# Substitutions in a minibinder against glutathione S-transferase

The target was glutathione S-transferase from Actinomycetes.

Target sequence: MTDLLHLCSEQEWATYRAAGEIVPPSLTTDGFVHLSTPEQVHLPANRLFRGRTDLVVLHVDPEALPGEVRWEPGVPGDPASMRFPHHYAAIPTGAVRRVESFPPGDDGLFG

Starting binder sequence: MTEYEKAYLKARKLFLEIYNLAEEELGFVNEEAFAFHQELHKTWLRIKAIKNSPERGTPKGTKLLEEVYQVLEKQLAQVKALIAEYNAQ

Computed backbone of the complex, before any changes:
């Protein structure tokens, strides 16, 4: 079973780790935490964070998720087949198996 | 520059041209656009696989990159066609 991935900054991770849970703004505004598979994480990284040098990937154990996961388009209006896992609750930091630095390549592109 | 290095830079330059064109003019406007982005990403992964393999810097690696370049030429034509089709709306 493959881990699910959450993109955030090093500073955001430090905040979440201190609080014991991952509570990004999307949880308030949209009702869920954004996740990705390893095969798709380059898509949000390049779409939203192209060139950023402070990103990390949180590797989340899907078996440790306490809430509902729905596979939906990441942004309203995106193609129906372009689906990402959305976790409809905060994620306890205990579900994070590892944290991986996620720098872009020399061209500024992730992946 | 070696023949390998020339082939690598040529493929990388064309990939970036296609990627930037797709991002700026197409995005993820429909299923065909999304499928194109997925195929382009696979082509990029092929370039990275050659770079990270024993074929790096060799005549065989050069040939593999030249084959990828031919795929990229087709993808450039494809992205232009998709953009033209979308703009005709």
């Amino acid at each position: 079973m493959t881990d699910l991935l959450h993109l955030c900054s090093e500073q955001e991770w430090a905040t979440y780790r201190a609080a014991g849970e991952i509570v990004p703004p999307s949880l308030t505004t949209d009702g869920f935490v954004h996740l990705s598979t390893p095969e798709q994480v380059h898509l949000p990284a390049n779409r939203l964070f192209r060139g950023r040098t402070d990103l990390v990937v949180l590797h989340v154990d899907p078996e440790a998720l306490p809430g509902e996961v729905r596979w939906e388009p990441g942004v309203p209006g995106d193609p129906a087949s372009m689906r990402f896992p959305h976790h409809y609750a905060a994620i306890p930091t205990g579900a994070v198996r590892r944290v991986e630095s996620f720098p872009p390549g020399d061209d500024g592109l992730f992946g | 520059m070696t023949e390998y290095e020339k082939a690598y830079l040529k493929a990388r330059k064309l990939f970036l041209e296609i990627y930037n064109l797709a991002e700026e003019e197409l995005g993820f406007v429909n299923e065909e656009a999304f499928a194109f982005h997925q195929e382009l990403h696979k082509t990029w992964l092929r370039i990275k696989a050659i770079k990270n393999s024993p074929e790096r810097g060799t005549p065989k690696g050069t040939k593999l990159l030249e084959e990828v370049y031919q795929v990229l030429e087709k993808q450039l034509a494809q992205v232009k066609a998709l953009i033209a089709e979308y703009n005709a709306q």

All structures and outcomes here were computed, and none has been tested by experiment.

## Helix 1 and the target's R50 and L109

Relative to the starting design, the first incumbent, Y19->M in the binder greatly weakened the predicted association with the target. The tyrosine, on helix 1, had rested against the target's R50 and L109. With methionine, the binder could not be placed reliably, which suggested that a flexible chain was a poor substitute for a broad, flat ring. Y19 stayed.

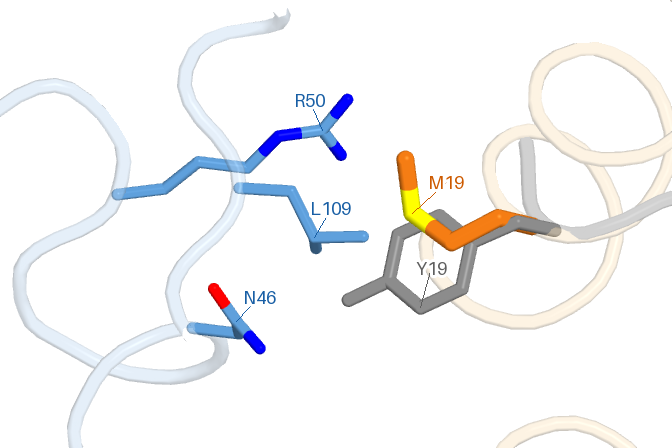
Y19->M, with the old binder side chain in gray, the new one in orange, and the target's N46, R50 and L109 in blue. Dashes in these pictures mark polar contacts in a single prediction; a bond that most other predictions lack is treated as absent in the text.

Candidate F15->H showed a gain in predicted affinity and became the incumbent. Phenylalanine had leaned on the target's L109, whereas the smaller, more polar histidine only grazed D107 and L109. Along helix 1, the binder's Y8 gained a hydrogen bond to the target's D106, and its R12 gained packing and a salt bridge with the same aspartate, while its L16 lost contact with D107. The benefit may have come from these new polar contacts more than from the histidine's own.

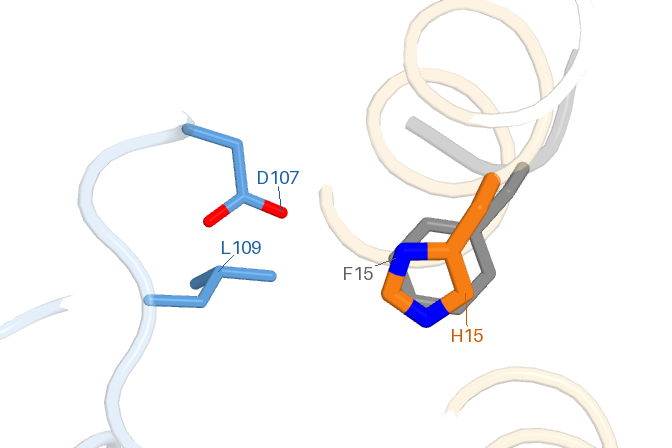
F15->H beside the target's D107 and L109.

## Helix 2 and the target's H42, P79 and M82

Once H41->L was in the binder sequence, computed affinity was far lower. This helix 2 histidine had lain against the target's H42 and hydrogen-bonded to it. Leucine had no polar atoms to make that bond, a plausible cause, although the candidate yielded no dependable bound structure to inspect.

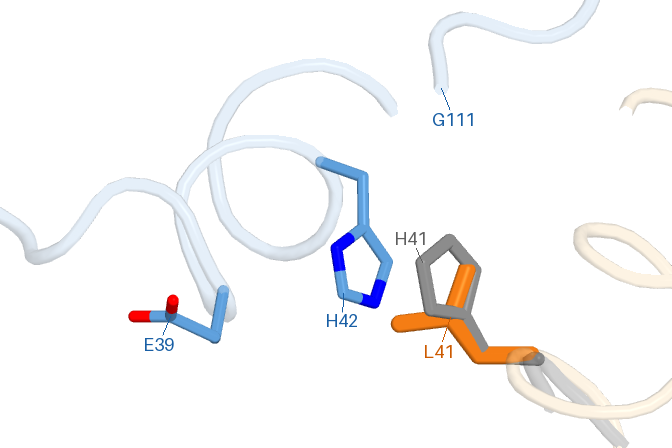
H41->L, laid onto the incumbent's pose, with the target's E39, H42 and G111.

The F34->S candidate's modelled engagement with the target faded sharply. The binder's phenylalanine had covered P79 and M82 in a target loop, and serine scarcely reached those residues or S81. A new contact between the binder's Y19 and the target's N46 apparently could not offset the missing nonpolar surface. Both helix 2 candidates were set aside.

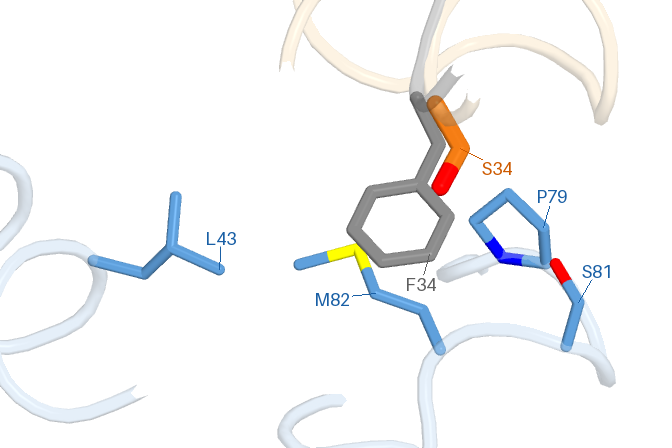
F34->S facing the target's L43, P79, S81 and M82.

## Around the target's C-terminal loop

For R12->I, predicted binding persisted essentially unchanged, and the incumbent stood. The binder's arginine, on helix 1, had packed against the target's D106 and D107 and formed a salt bridge with D106. Isoleucine only brushed the two. The contacts did not explain the tolerance, though an exposed salt bridge can be worth little when water competes for both charges.

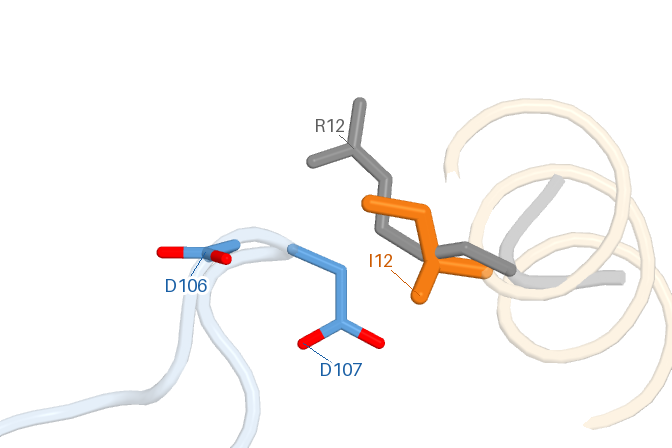
R12->I next to the target's D106 and D107.

W44->N in the binder's helix 2 produced about equivalent computed binding and was not retained. Tryptophan had made only glancing contact with the target's D107 and G111, and asparagine skimmed G111 alone, while the binder's Y19 picked up the target's N46. In this background the large ring seemed to contribute little.

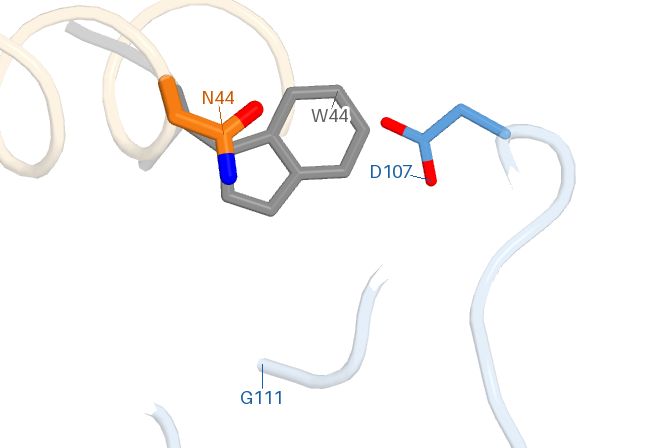
W44->N near the target's D107 and G111.

Relative to the incumbent, K13->D strengthened the predicted association. Neither residue at this helix 1 position held a steady contact with the target. Elsewhere, the binder's W44 gained a hydrogen bond to the backbone of the target's G111, while the target's D106 lost its packing with the binder's R12 and its salt bridge with the binder's K51. These mixed changes gave no clear explanation, and an indirect effect of the charge reversal was possible. The incumbent now carried F15->H + K13->D.

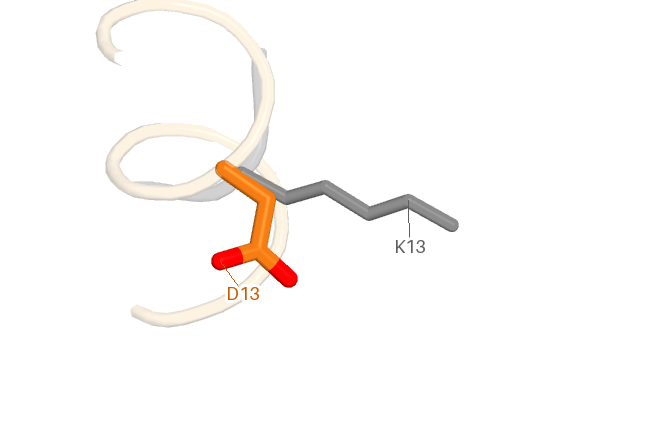
K13->D on the binder, with no target residue close enough to be drawn.

## The target's R47 and R50 and its P79 loop

Candidate E23->M showed no appreciable change in predicted affinity. The binder's E23, on helix 1, had formed a salt bridge with the target's R50 in the starting design, but in the incumbent it merely grazed R47. Methionine did likewise, and the binder's R12 regained its packing on the target's D106. There was seemingly little left to lose at this position, and E23 stayed.

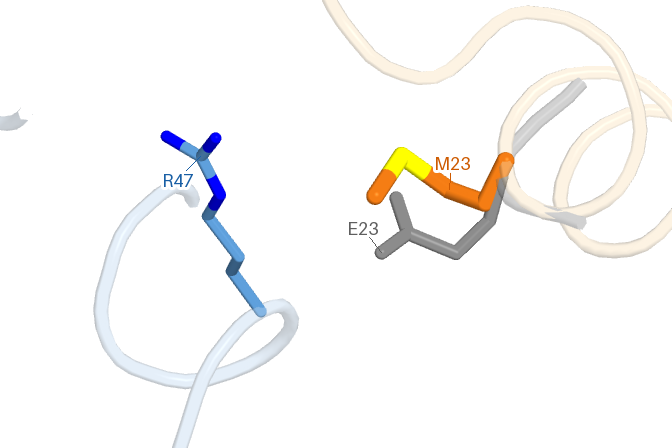
E23->M alongside the target's R47.

With E31->L in the sequence, expected affinity was much lower. This glutamate on the binder's helix 2 had rested on the target's P79 and made hydrogen bonds to the backbone of A80 and S81 and to the S81 side chain. Leucine kept only a faint contact with S81, and the binder's F34 also came off P79. A carboxylate can accept bonds from backbone amides and a hydroxyl together, so it probably anchored the loop in a way a hydrocarbon could not.

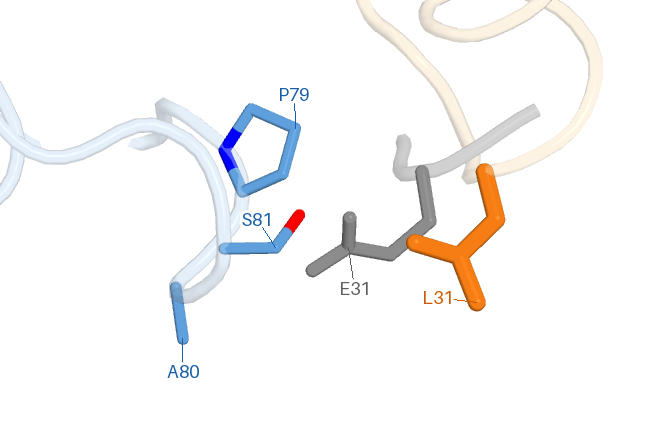
E31->L at the target's P79, A80 and S81.

The Y19->F candidate's modelled engagement remained about steady. In the incumbent, the binder's tyrosine lay against the target's L109, and phenylalanine kept that contact while adding N46 and R50. The binder's W44 traded its hydrogen bond with the target's G111 backbone for one with D107, and packed against G111 in place of the binder's K48. Alongside the methionine result, this suggested that the ring mattered more than the hydroxyl. Y19 was kept.

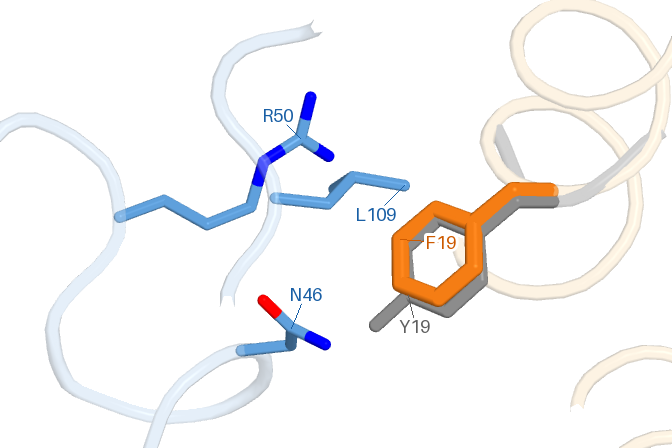
Y19->F among the target's N46, R50 and L109.

For L16->Y, predicted binding deteriorated. The binder's leucine, on helix 1, had sat against the target's L109. Tyrosine preserved that contact, reached the target's D107 and hydrogen-bonded to its R50, which also regained a salt bridge with the binder's E23. However, the bond from the binder's W44 to the target's G111 backbone disappeared. The added contacts did not account for the decline; the bulkier side chain may have disturbed the fit.

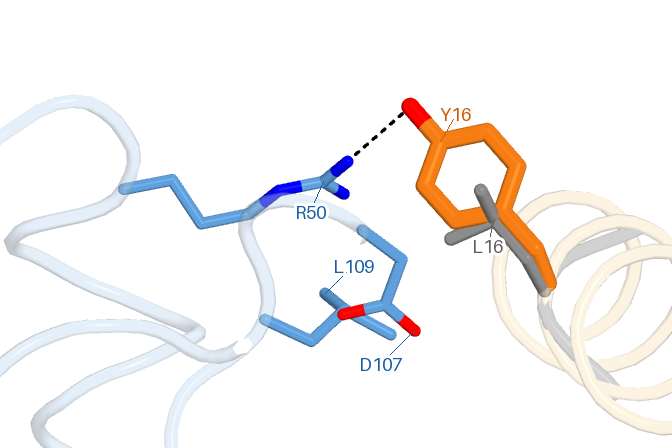
L16->Y with the target's R50, D107 and L109.

## The nonpolar patch around the target's M82

F28->W, in the binder loop between helices 1 and 2, produced looser computed binding than the incumbent. Both rings nestled against the target's L43, R47 and M82. The binder's Y19 gained contact with the target's R50, while its W44 lost the hydrogen bond to the target's G111. The larger indole may have shifted the binder's seating, although the local contacts showed no defect.

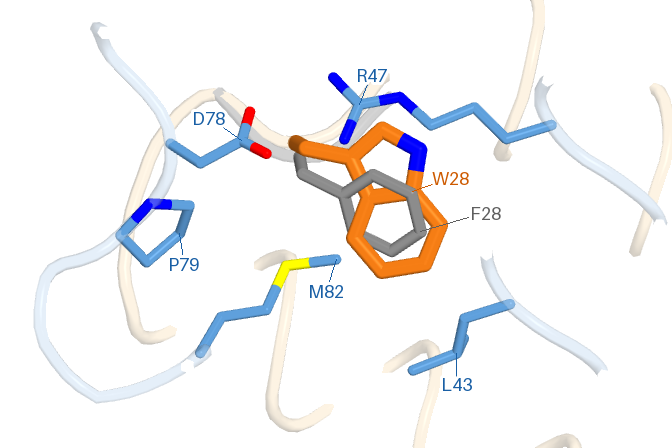
F28->W amid the target's L43, R47, D78, P79 and M82.

Compared with the incumbent, F34->L weakened the predicted association. Leucine still met the target's P79 and M82, as the binder's phenylalanine had, so the partners alone did not explain the loss. A flat aromatic face often pairs well with proline and methionine, and a smaller aliphatic group may have matched them less closely.

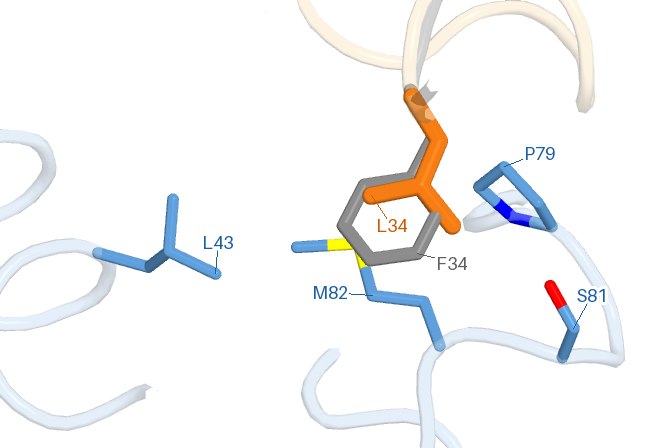
F34->L opposite the target's L43, P79, S81 and M82.

Candidate F28->Y registered essentially no change in modelled affinity and was not carried forward. Like the binder's phenylalanine, tyrosine lay against the target's L43, R47 and M82. The site appeared to accommodate an added hydroxyl more readily than the fused ring of tryptophan.

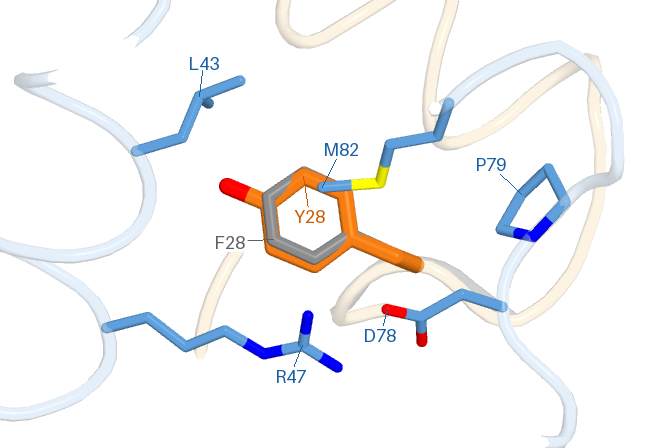
F28->Y beside the target's L43, R47, D78, P79 and M82.

Once F34->I was introduced, predicted affinity fell steeply. Isoleucine retained the contacts with the target's P79 and M82, but the binder's E31, about a helical turn away, lost its packing on P79 and its bonds to the backbone of A80 and S81. A side chain branched so close to the helix may have displaced the target loop from that glutamate.

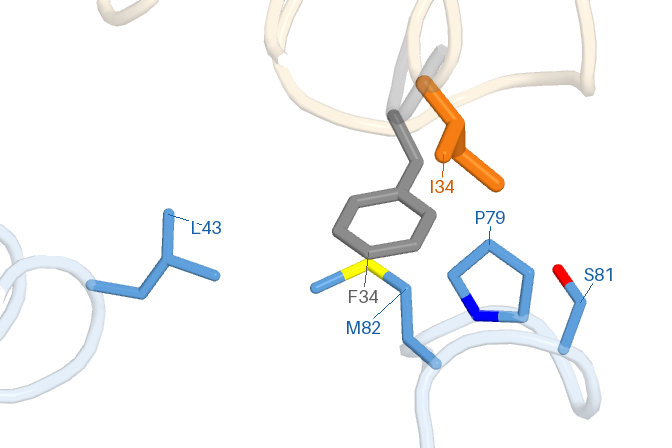
F34->I near the target's L43, P79, S81 and M82.

## Around the target's S81 and R47

The E31->F candidate's computed engagement faded markedly. The binder's glutamate had been hydrogen-bonded to the target's A80 and S81, whereas phenylalanine only skimmed P79 and S81. The binder also lost the contact of F34 with the target's P79 and the bond from W44 to the target's G111. Aromatic bulk seemed no substitute for hydrogen-bond acceptors.

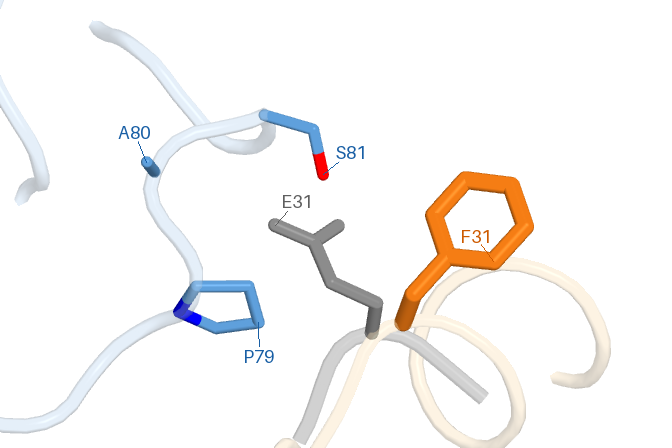
E31->F facing the target's P79, A80 and S81.

For F34->N, predicted binding deteriorated severely. Asparagine maintained the phenylalanine's contacts with the target's P79 and M82 and even added a hydrogen bond to its S81. That bond probably could not repay the cost of removing the ring and drawing a polar amide out of water onto a nonpolar surface.

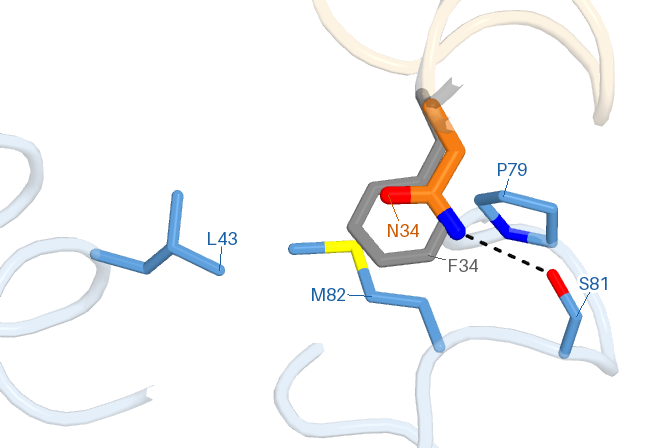
F34->N with the target's L43, P79, S81 and M82.

E23->R in the binder produced modelled binding roughly equivalent to the incumbent's and did not replace it. Glutamate had lightly touched the target's R47, and arginine put a like charge close to that residue. Any repulsion appeared minor, consistent with a peripheral position that had also accepted methionine.

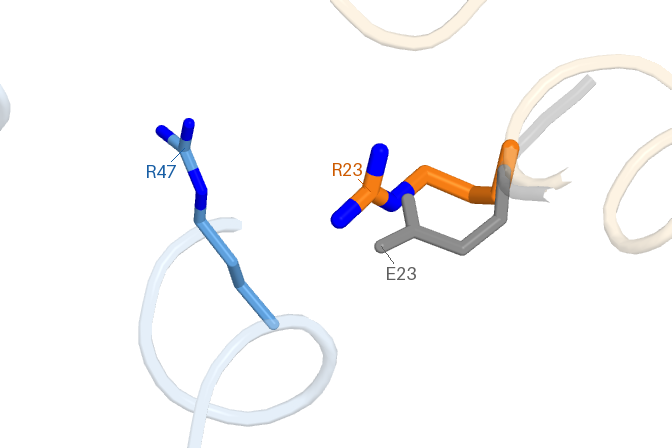
E23->R next to the target's R47.

Relative to the incumbent, E31->Y greatly weakened the predicted association. Tyrosine made only marginal contact with the target's P79 and S81, reproducing none of the glutamate's hydrogen bonds, and the binder's F34 again lost P79. All three replacements of E31 had broken that F34 contact, suggesting that the two binder residues held the loop together.

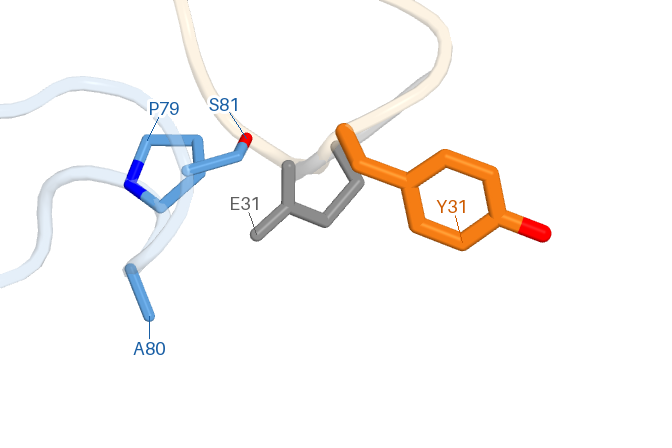
E31->Y at the target's P79, A80 and S81.

## The whole interface

The best design carried F15->H + K13->D, and its predicted binding was far better than that of the starting design.

Final binder sequence: MTEYEKAYLKARDLHLEIYNLAEEELGFVNEEAFAFHQELHKTWLRIKAIKNSPERGTPKGTKLLEEVYQVLEKQLAQVKALIAEYNAQ

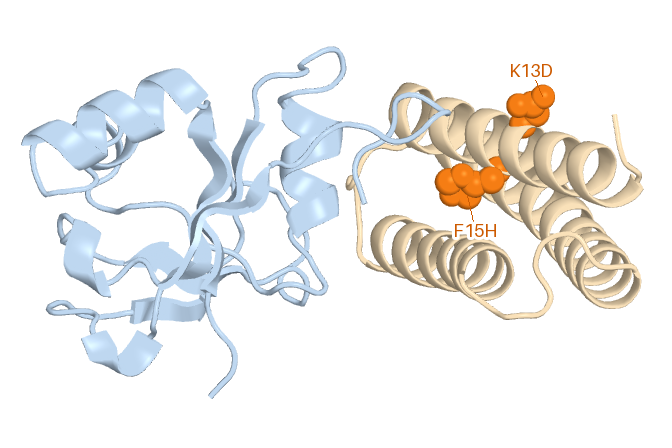
The final complex, with the target in pale blue, the binder in pale orange, and the side chains from F15->H + K13->D as orange spheres.

The predictions favored a binder that held the target's P79 to M82 loop with two kinds of chemistry: a glutamate at binder position 31 to hydrogen-bond with A80 and S81, and a phenylalanine at 34 to cover P79 and M82. They also favored phenylalanine or tyrosine at 28, against the target's L43, R47 and M82, and at 19, against its L109. Leucine was preferred to tyrosine at 16, and histidine strongly preferred to leucine at 41, opposite the target's H42.

Histidine at binder position 15 and aspartate at 13 were favored too, apparently through indirect effects. In the final model, the binder's Y8 and R12 engaged the target's D106, its N20 bonded to the target's R50, and its W44 and K48 bonded to the target's G111 backbone. Positions 12, 23 and 44 tolerated the substitutions tried, although 12 and 44 were varied only before K13->D, and 8, 20 and 48 were never varied.

The predictions weighed most heavily against nonpolar or aromatic residues at binder position 31, serine, asparagine or isoleucine at 34, methionine at 19 and leucine at 41. They also disfavored leucine at 34 and the extra bulk of tyrosine at 16 or tryptophan at 28, even though each kept its neighbors on the target.